# Nanobody mutations against a glutaredoxin domain-containing protein

The target is a glutaredoxin domain-containing protein from unclassified Theionarchaea.

Target sequence: MNYSLDKYTTHVKGENRGNIVMFTLNSCPWCRKTKQLLNTIGVEYSYVDIDCAAREDRQRLMETLEKWNPACIFPTVVINKDQCISGHNQFRIREALEKHQSTVDKEN

Starting nanobody, numbered sequentially along the chain: QVQLQESGGGLVQAGGSLRLSCVASGRIDDSFKFVWFRQAPGKERKFVAAITGGSTQYAESVKGRFTISRDNAKNTVHLQMNSLKPEDTAVYYCHSIDYRNLESYWGKGTQVTVSS

A model of the two together, with the target as the first chain:
């Protein structure tokens, strides 16, 4: 259990299109652009600014990121603990959100 | 501040081998993660292999054929590429992340061309 991830997670309210977690750096312009993209789309998501974590917790957070994205590119967007999008990629992010929107709609 | 320089690319026939090197100009220790990426024309940059301390990870398409290693005394990371295939043709980039301050660095790339 990685309680360090929970401790440093910021939640952003929005439309539920699945579990969206971003690994980010506060100092990273591409991470800010990706947050802006998600905010504009209006989806619910969470993010972890790893550089804002206490030094003793940063290694554990990086190890968690490595499990999803061995390249450790910022930002990393993980959707439903399954799909991983590396870097600020508007096309792939929008494509993934449209795919998950369709899945949620079918359940109702 | 770290600068990365790749070398060892070139033209090789399918089935052949190449060894890429990535030399770092700054001080490097086990807190640095090194990653090889590759990018074929018109395609996205893709992960190839990574080394963090003594731990290694590989893309499935290169497992068993490629080996990443590091020589901290020479501030160098290598990618040994065996049993090369035409689909391995790409520009190969060295990337480094310093886990202490989370700064990252990119090399300029080295071309690898595998002819059938």
């Amino acid at each position: 259990m990685n309680y360090s991830l929970d401790k440093y997670t910021t939640h952003v309210k929005g439309e539920n299109r699945g579990n969206i977690v971003m690994f980010t750096l506060n100092s990273c312009p591409w991470c800010r652009k990706t947050k802006q993209l998600l905010n504009t789309i209006g989806v619910e998501y969470s993010y972890v600014d790893i550089d804002c974590a206490a030094r003793e917790d940063r290694q554990r957070l990086m190890e968690t990121l490595e499990k999803w994205n061995p390249a450790c590119i910022f930002p990393t967007v993980v959707i439903n603990k399954d799909q991983c999008i590396s870097g600020h990629n508007q096309f792939r992010i929008r494509e993934a959100l449209e795919k998950h929107q369709s899945t949620v709609d079918k359940e109702n | 501040q770290v600068q990365l320089q790749e070398s060892g690319g070139g033209l090789v026939q399918a089935g052949g081998s190449l060894r890429l090197s990535c030399v770092a100009s700054g001080r490097i220790d086990d807190s640095f993660k090194f990653v090889w990426f590759r990018q074929a024309p018109g395609k996205e940059r893709k992960f190839v292999a990574a080394i963090t301390g003594g731990s290694t990870q590989y893309a499935e398409s290169v497992k068993g054929r490629f080996t990443i290693s590091r020589d901290n005394a020479k501030n160098t990371v290598h990618l040994q590429m065996n049993s090369l295939k035409p689909e391995d043709t790409a520009v190969y980039y060295c990337h480094s992340i310093d886990y202490r301050n989370l700064e990252s660095y990119w090399g300029k790339g080295t071309q690898v061309t595998v002819s059938s």

All structures and binding effects here are computed predictions, and none has been tested experimentally.

## K33D/L102S

Q: In the starting nanobody, our first reference, K33 in CDR1 forms a salt bridge with target E66, hydrogen-bonds to the P70 backbone and touches C72. L102 in CDR3 rests against target L25, I50, D51 and M62. What does K33D/L102S do?

A: It is predicted to destabilize the complex severely, and no reliable binding pose emerges. Aspartate may repel E66, while serine gives up hydrophobic surface. Either could be responsible.

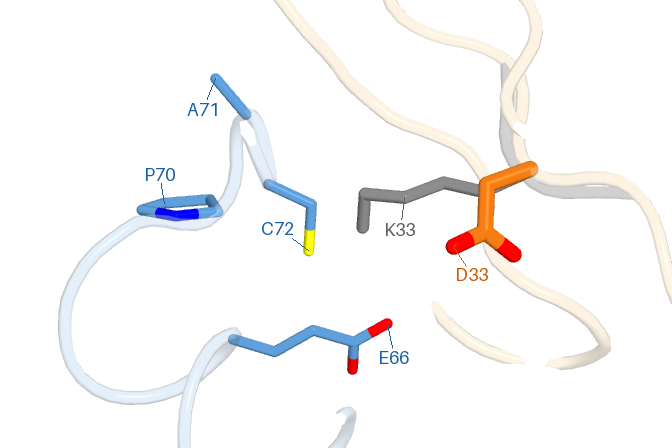
K33D, overlaid on the earlier pose near target E66, P70, A71 and C72, with the old side chain gray, the new one orange and target residues blue. In every panel, a dashed line is a polar contact in that particular model; the discussion ignores those that don't recur across predictions.

## K33R/Y99V

Q: Y99 in CDR3 touches target M62 and hydrogen-bonds to E66, the salt-bridge partner of nanobody K33. How does K33R/Y99V fare?

A: Computed binding is essentially unchanged, so the reference stays. R33 preserves the lysine's interactions and V99 still meets M62, although nanobody I97 loses target C72. Retaining both positive charge and hydrophobic contact may be enough.

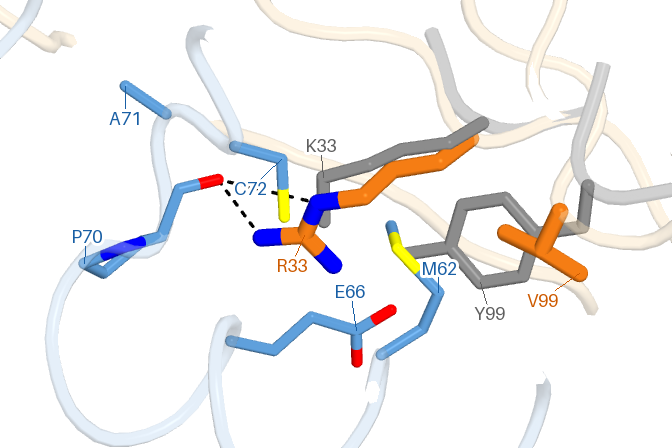
K33R/Y99V with target M62, E66, P70, A71 and C72.

## R100G/L102Y

Q: In CDR3, R100 only grazes target R58, while L102 occupies the patch around L25, I50 and M62. What follows from R100G/L102Y?

A: Computed binding drops sharply, and the mutant cannot be placed with confidence. Tyrosine may be too bulky for the patch, or glycine may loosen the loop.

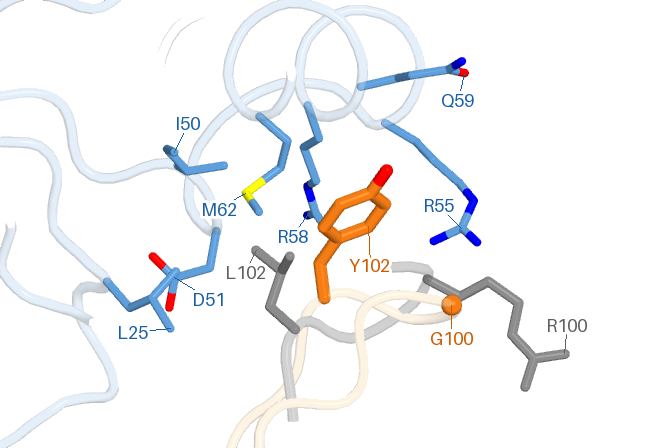
R100G/L102Y with target L25, I50, D51, R55, R58, Q59 and M62.

## L102K

Q: The neighbors of nanobody L102 include the acidic target residue D51. What happens with L102K alone?

A: The mutation is predicted to destabilize the complex greatly, leaving no dependable pose. Burying a charge among L25, I50 and M62 probably costs more than D51 could repay. Together with the serine and tyrosine mutants, this suggests that the patch suits a medium-sized hydrophobic side chain.

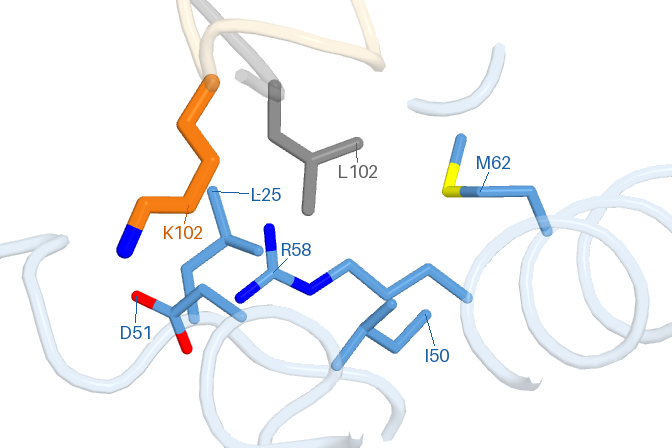
L102K, overlaid on the earlier pose near target L25, I50, D51, R58 and M62.

## T52R

Q: T52 in CDR2 makes only glancing contact with E66 on a target helix. What is the effect of T52R?

A: Computed binding goes up substantially, and this mutant becomes the reference. R52 lies against target E63 and forms salt bridges with E63 and E66, though nanobody I97 loses C72. The long, positive side chain apparently reaches acidic groups that threonine cannot engage.

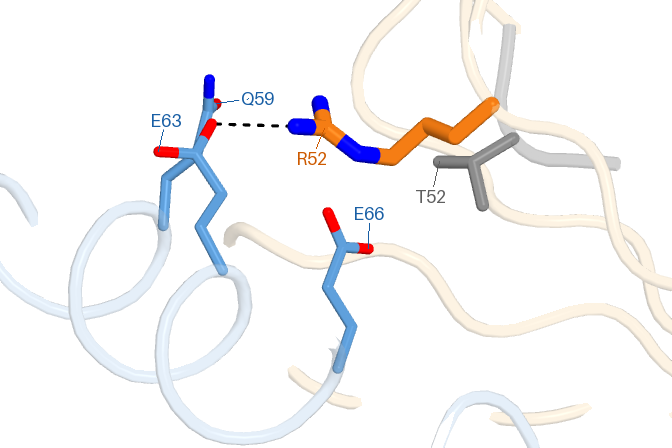
T52R with target Q59, E63 and E66.

## Y99R

Q: Nanobody Y99 now lies against target Q59, M62, E66 and C72 and hydrogen-bonds to E66. How does Y99R compare?

A: A large destabilization is predicted, with no trustworthy pose. Despite the nearby glutamate, this position probably needs a nonpolar surface against M62, which tyrosine and valine both supply.

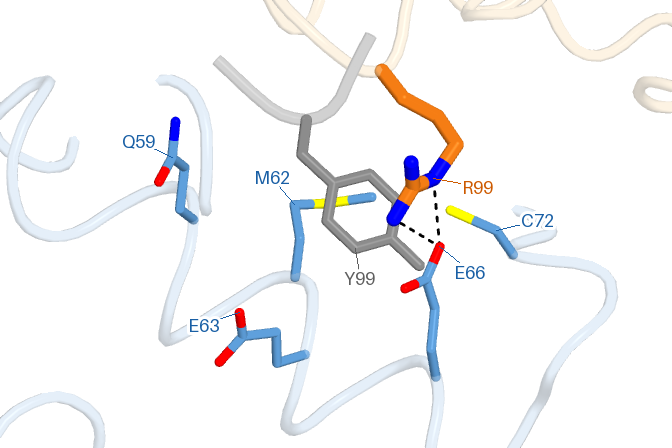
Y99R with target Q59, M62, E63, E66 and C72.

## G53R/I97R

Q: G53 in CDR2 has no consistent target partner, and I97 in CDR3 just brushes target M62 and F74. What does G53R/I97R bring?

A: The pair is predicted to stabilize the complex and is carried forward. R97 settles against F74, R53 lightly touches Q59 and E63, and nanobody R52 gains a hydrogen bond to Q59. Arginine's flat, charged tip may suit the aromatic ring, and extra positive charge may suit the acidic helix, but the contributions cannot be separated.

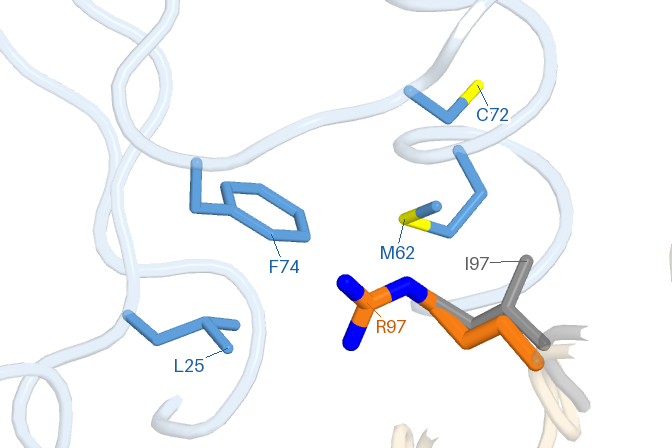
I97R with target L25, M62, C72 and F74.

## R97K/N101Q

Q: Nanobody R97 rests on target F74, and N101 in CDR3 skims R55 and R58. What comes of the conservative pair R97K/N101Q?

A: Computed binding goes down steeply. K97 contacts M62 and C72 instead of F74, while Q101 remains peripheral. The lost aromatic contact is a plausible cause, although an effect of Q101 cannot be excluded.

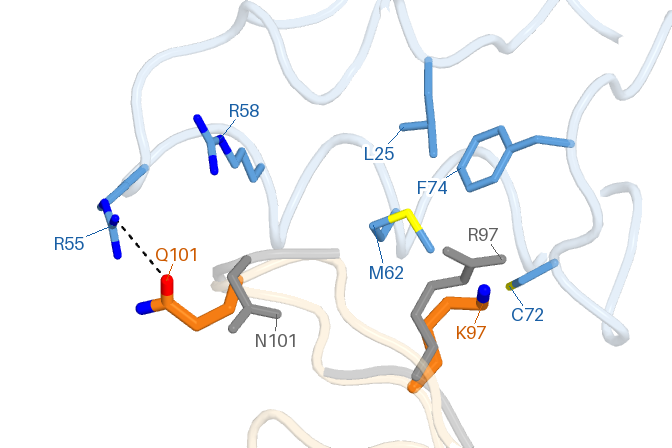
R97K/N101Q with target L25, R55, R58, M62, C72 and F74.

## Q57W/N101D

Q: Q57 in CDR2 hydrogen-bonds to the backbone of target E66 and touches P70, while nanobody N101 sits loosely near R55 and R58. How does Q57W/N101D perform?

A: Computed binding goes up, making this the new reference. W57 gives up the hydrogen bond but covers E66 and P70, and D101 only grazes R58. Nanobody R53 gains a salt bridge to E63, while R100 comes close to the similarly charged target R55. The broad ring against proline may help, as may a negative charge near the target's arginines.

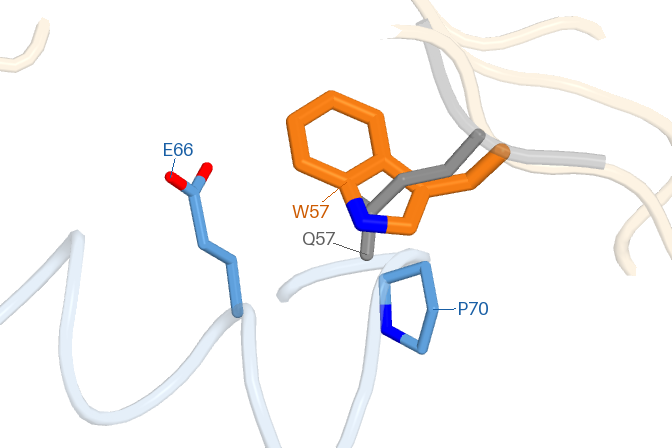
Q57W with target E66 and P70.

## Y99E/D101A

Q: Nanobody Y99 spans target Q59, M62, E63 and E66, still hydrogen-bonding to E66, and D101 lies at the edge of R58. What does Y99E/D101A do?

A: It is predicted to destabilize the complex strongly. E99 retains only M62, and A101 skims R55 and R58. Nanobody R52 and R53 lose their hydrogen bonds to Q59, which a regained R52 salt bridge to E66 and the separation of R100 from R55 do not offset. Glutamate probably fits poorly beside an acidic helix, though D101A may contribute.

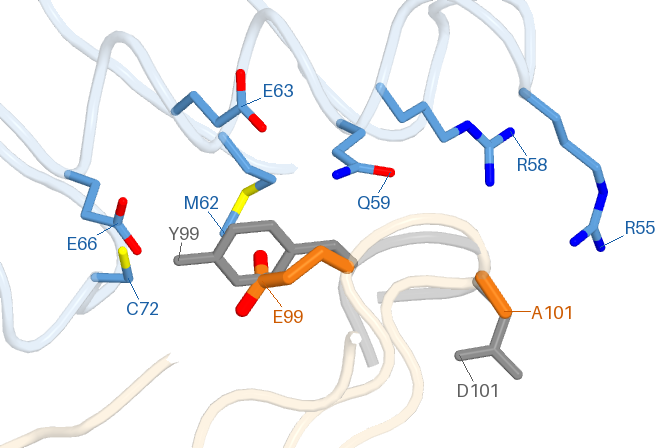
Y99E/D101A with target R55, R58, Q59, M62, E63 and E66.

## R52I/L102P

Q: Nanobody R52 hydrogen-bonds to target Q59 and pairs with E63, while L102 nestles against I50, D51, R58 and M62. What is the result of R52I/L102P?

A: Computed binding falls drastically, and the pose becomes uncertain. Isoleucine cannot form a salt bridge, and proline may distort CDR3 while filling less of the leucine's site. Both could matter.

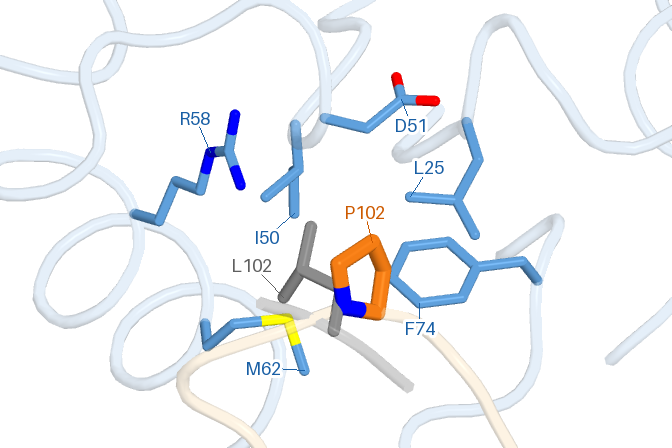
L102P with target L25, I50, D51, R58, M62 and F74.

## R53F/Y99N

Q: Nanobody R53 hydrogen-bonds to target Q59 and forms a salt bridge with E63, on the helix that Y99 covers. How does R53F/Y99N fare?

A: The mutant is predicted to destabilize the complex. F53 finds no lasting partner, while N99 touches M62 and hydrogen-bonds to Q59 but leaves E63 and E66. Nanobody R52 trades Q59 for an E66 salt bridge, K33 lies closer against E66, and R100 gains a backbone hydrogen bond with target R58. These gains seemingly cannot replace the lost charge pair and ring.

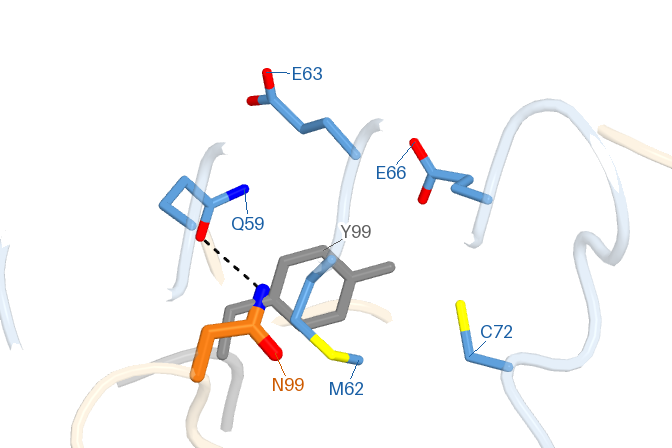
Y99N with target Q59, M62, E63, E66 and C72.

## R52N

Q: Nanobody R52 links target Q59 and E63. What happens with the shorter, neutral side chain of R52N?

A: Computed binding goes down. N52 touches and hydrogen-bonds to E66 instead, and neighboring R53 also loses its E63 salt bridge. As the threonine comparison suggests, polarity alone seems a poor substitute for arginine's reach and charge.

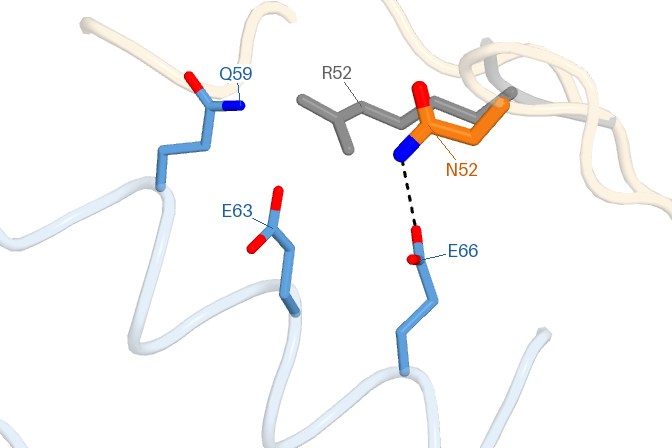
R52N with target Q59, E63 and E66.

## A50I

Q: A50 in CDR2 makes faint contact with P70 in a target loop. What does the larger side chain of A50I do?

A: The complex is predicted to be much less stable. Nanobody I50 does meet target P70 and A71, but K33 loses its E66 salt bridge and C72 contact, and framework F37 loses A71. K33 instead hydrogen-bonds to the A71 backbone, and R52 adds contacts with E63 and E66. The extra bulk probably pushes the target loop out of its seat.

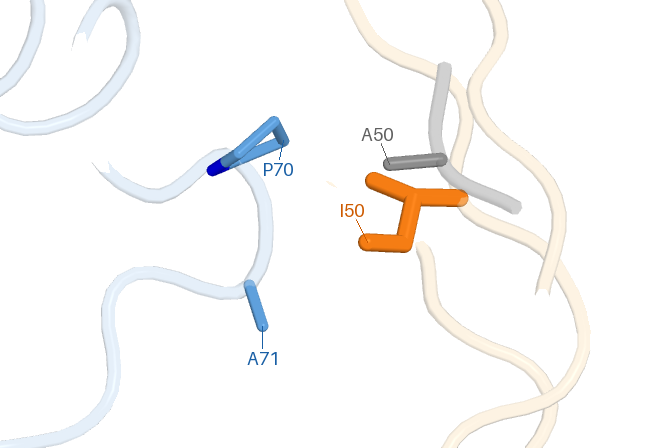
A50I with target P70 and A71.

## Y99F/R100G

Q: Nanobody Y99 covers the helix around target M62 and hydrogen-bonds to E66, while R100 sits near the positive R55. What follows from Y99F/R100G?

A: Computed binding holds about level, and the reference is kept. F99 retains the ring contacts and adds C72, while G100 brushes R55 and R58. Nanobody R52 and R53 lose their Q59 hydrogen bonds, and R52 pairs with E66. Unless opposing effects cancel, the hydroxyl and R100 are both dispensable, which points to L102Y as the likelier problem in R100G/L102Y.

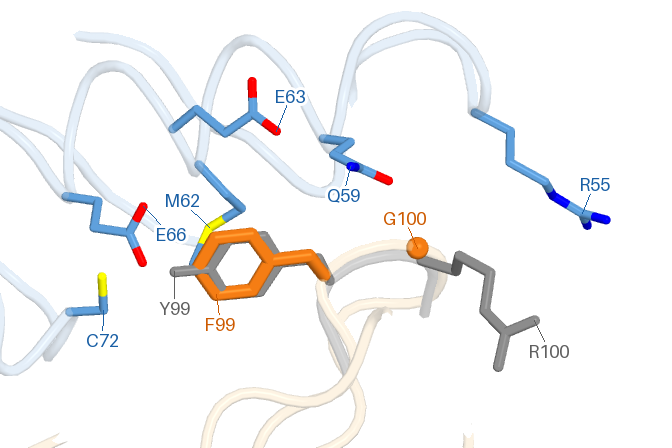
Y99F/R100G with target R55, Q59, M62, E63, E66 and C72.

## V35T

Q: V35 in CDR1 now only lightly touches target P70 and A71. What is the effect of V35T?

A: There is no appreciable change in computed binding, so the reference stays. T35 has no persistent target contact. Such a similar shape at a marginal position probably disturbs little.

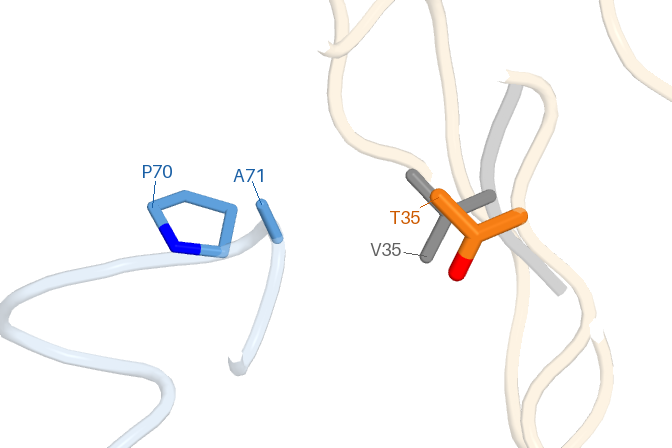
V35T with target P70 and A71.

## The final design and what the target favors

The best design carries T52R/G53R/Q57W/I97R/N101D. It has a confidently modeled interface and is predicted to bind much better than the starting nanobody.

Final sequence: QVQLQESGGGLVQAGGSLRLSCVASGRIDDSFKFVWFRQAPGKERKFVAAIRRGSTWYAESVKGRFTISRDNAKNTVHLQMNSLKPEDTAVYYCHSRDYRDLESYWGKGTQVTVSS

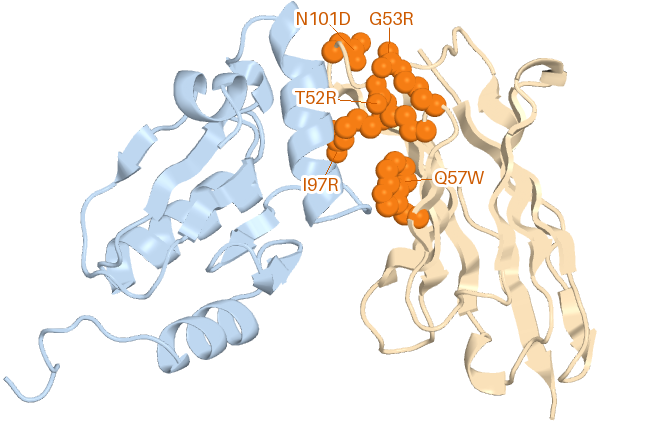
The final complex, with the target pale blue, the nanobody pale orange and the side chains that differ from the start as orange spheres.

The predictions favor positive side chains facing target E63 and E66: arginine at nanobody position 52, the clearest single gain, probably arginine at 53, and lysine or arginine at 33.

They also favor nonpolar contact around target M62. Every mutant replacing nanobody L102 has much lower computed binding. Position 99 appears to accept tyrosine, phenylalanine or valine, whereas mutants with arginine, glutamate or asparagine there lose ground.

Nanobody F37, F47 and W57 cradle the target's P70 to I73 loop, and R97 meets F74. W57, R97 and D101 each belong to a favorable pair, so their individual value is uncertain. Positions 35 and 100 look more tolerant.

The models argue against charge at nanobody positions 99 and 102, removing the positive charge at 52, and adding bulk at 50, where new contacts come at the expense of established ones.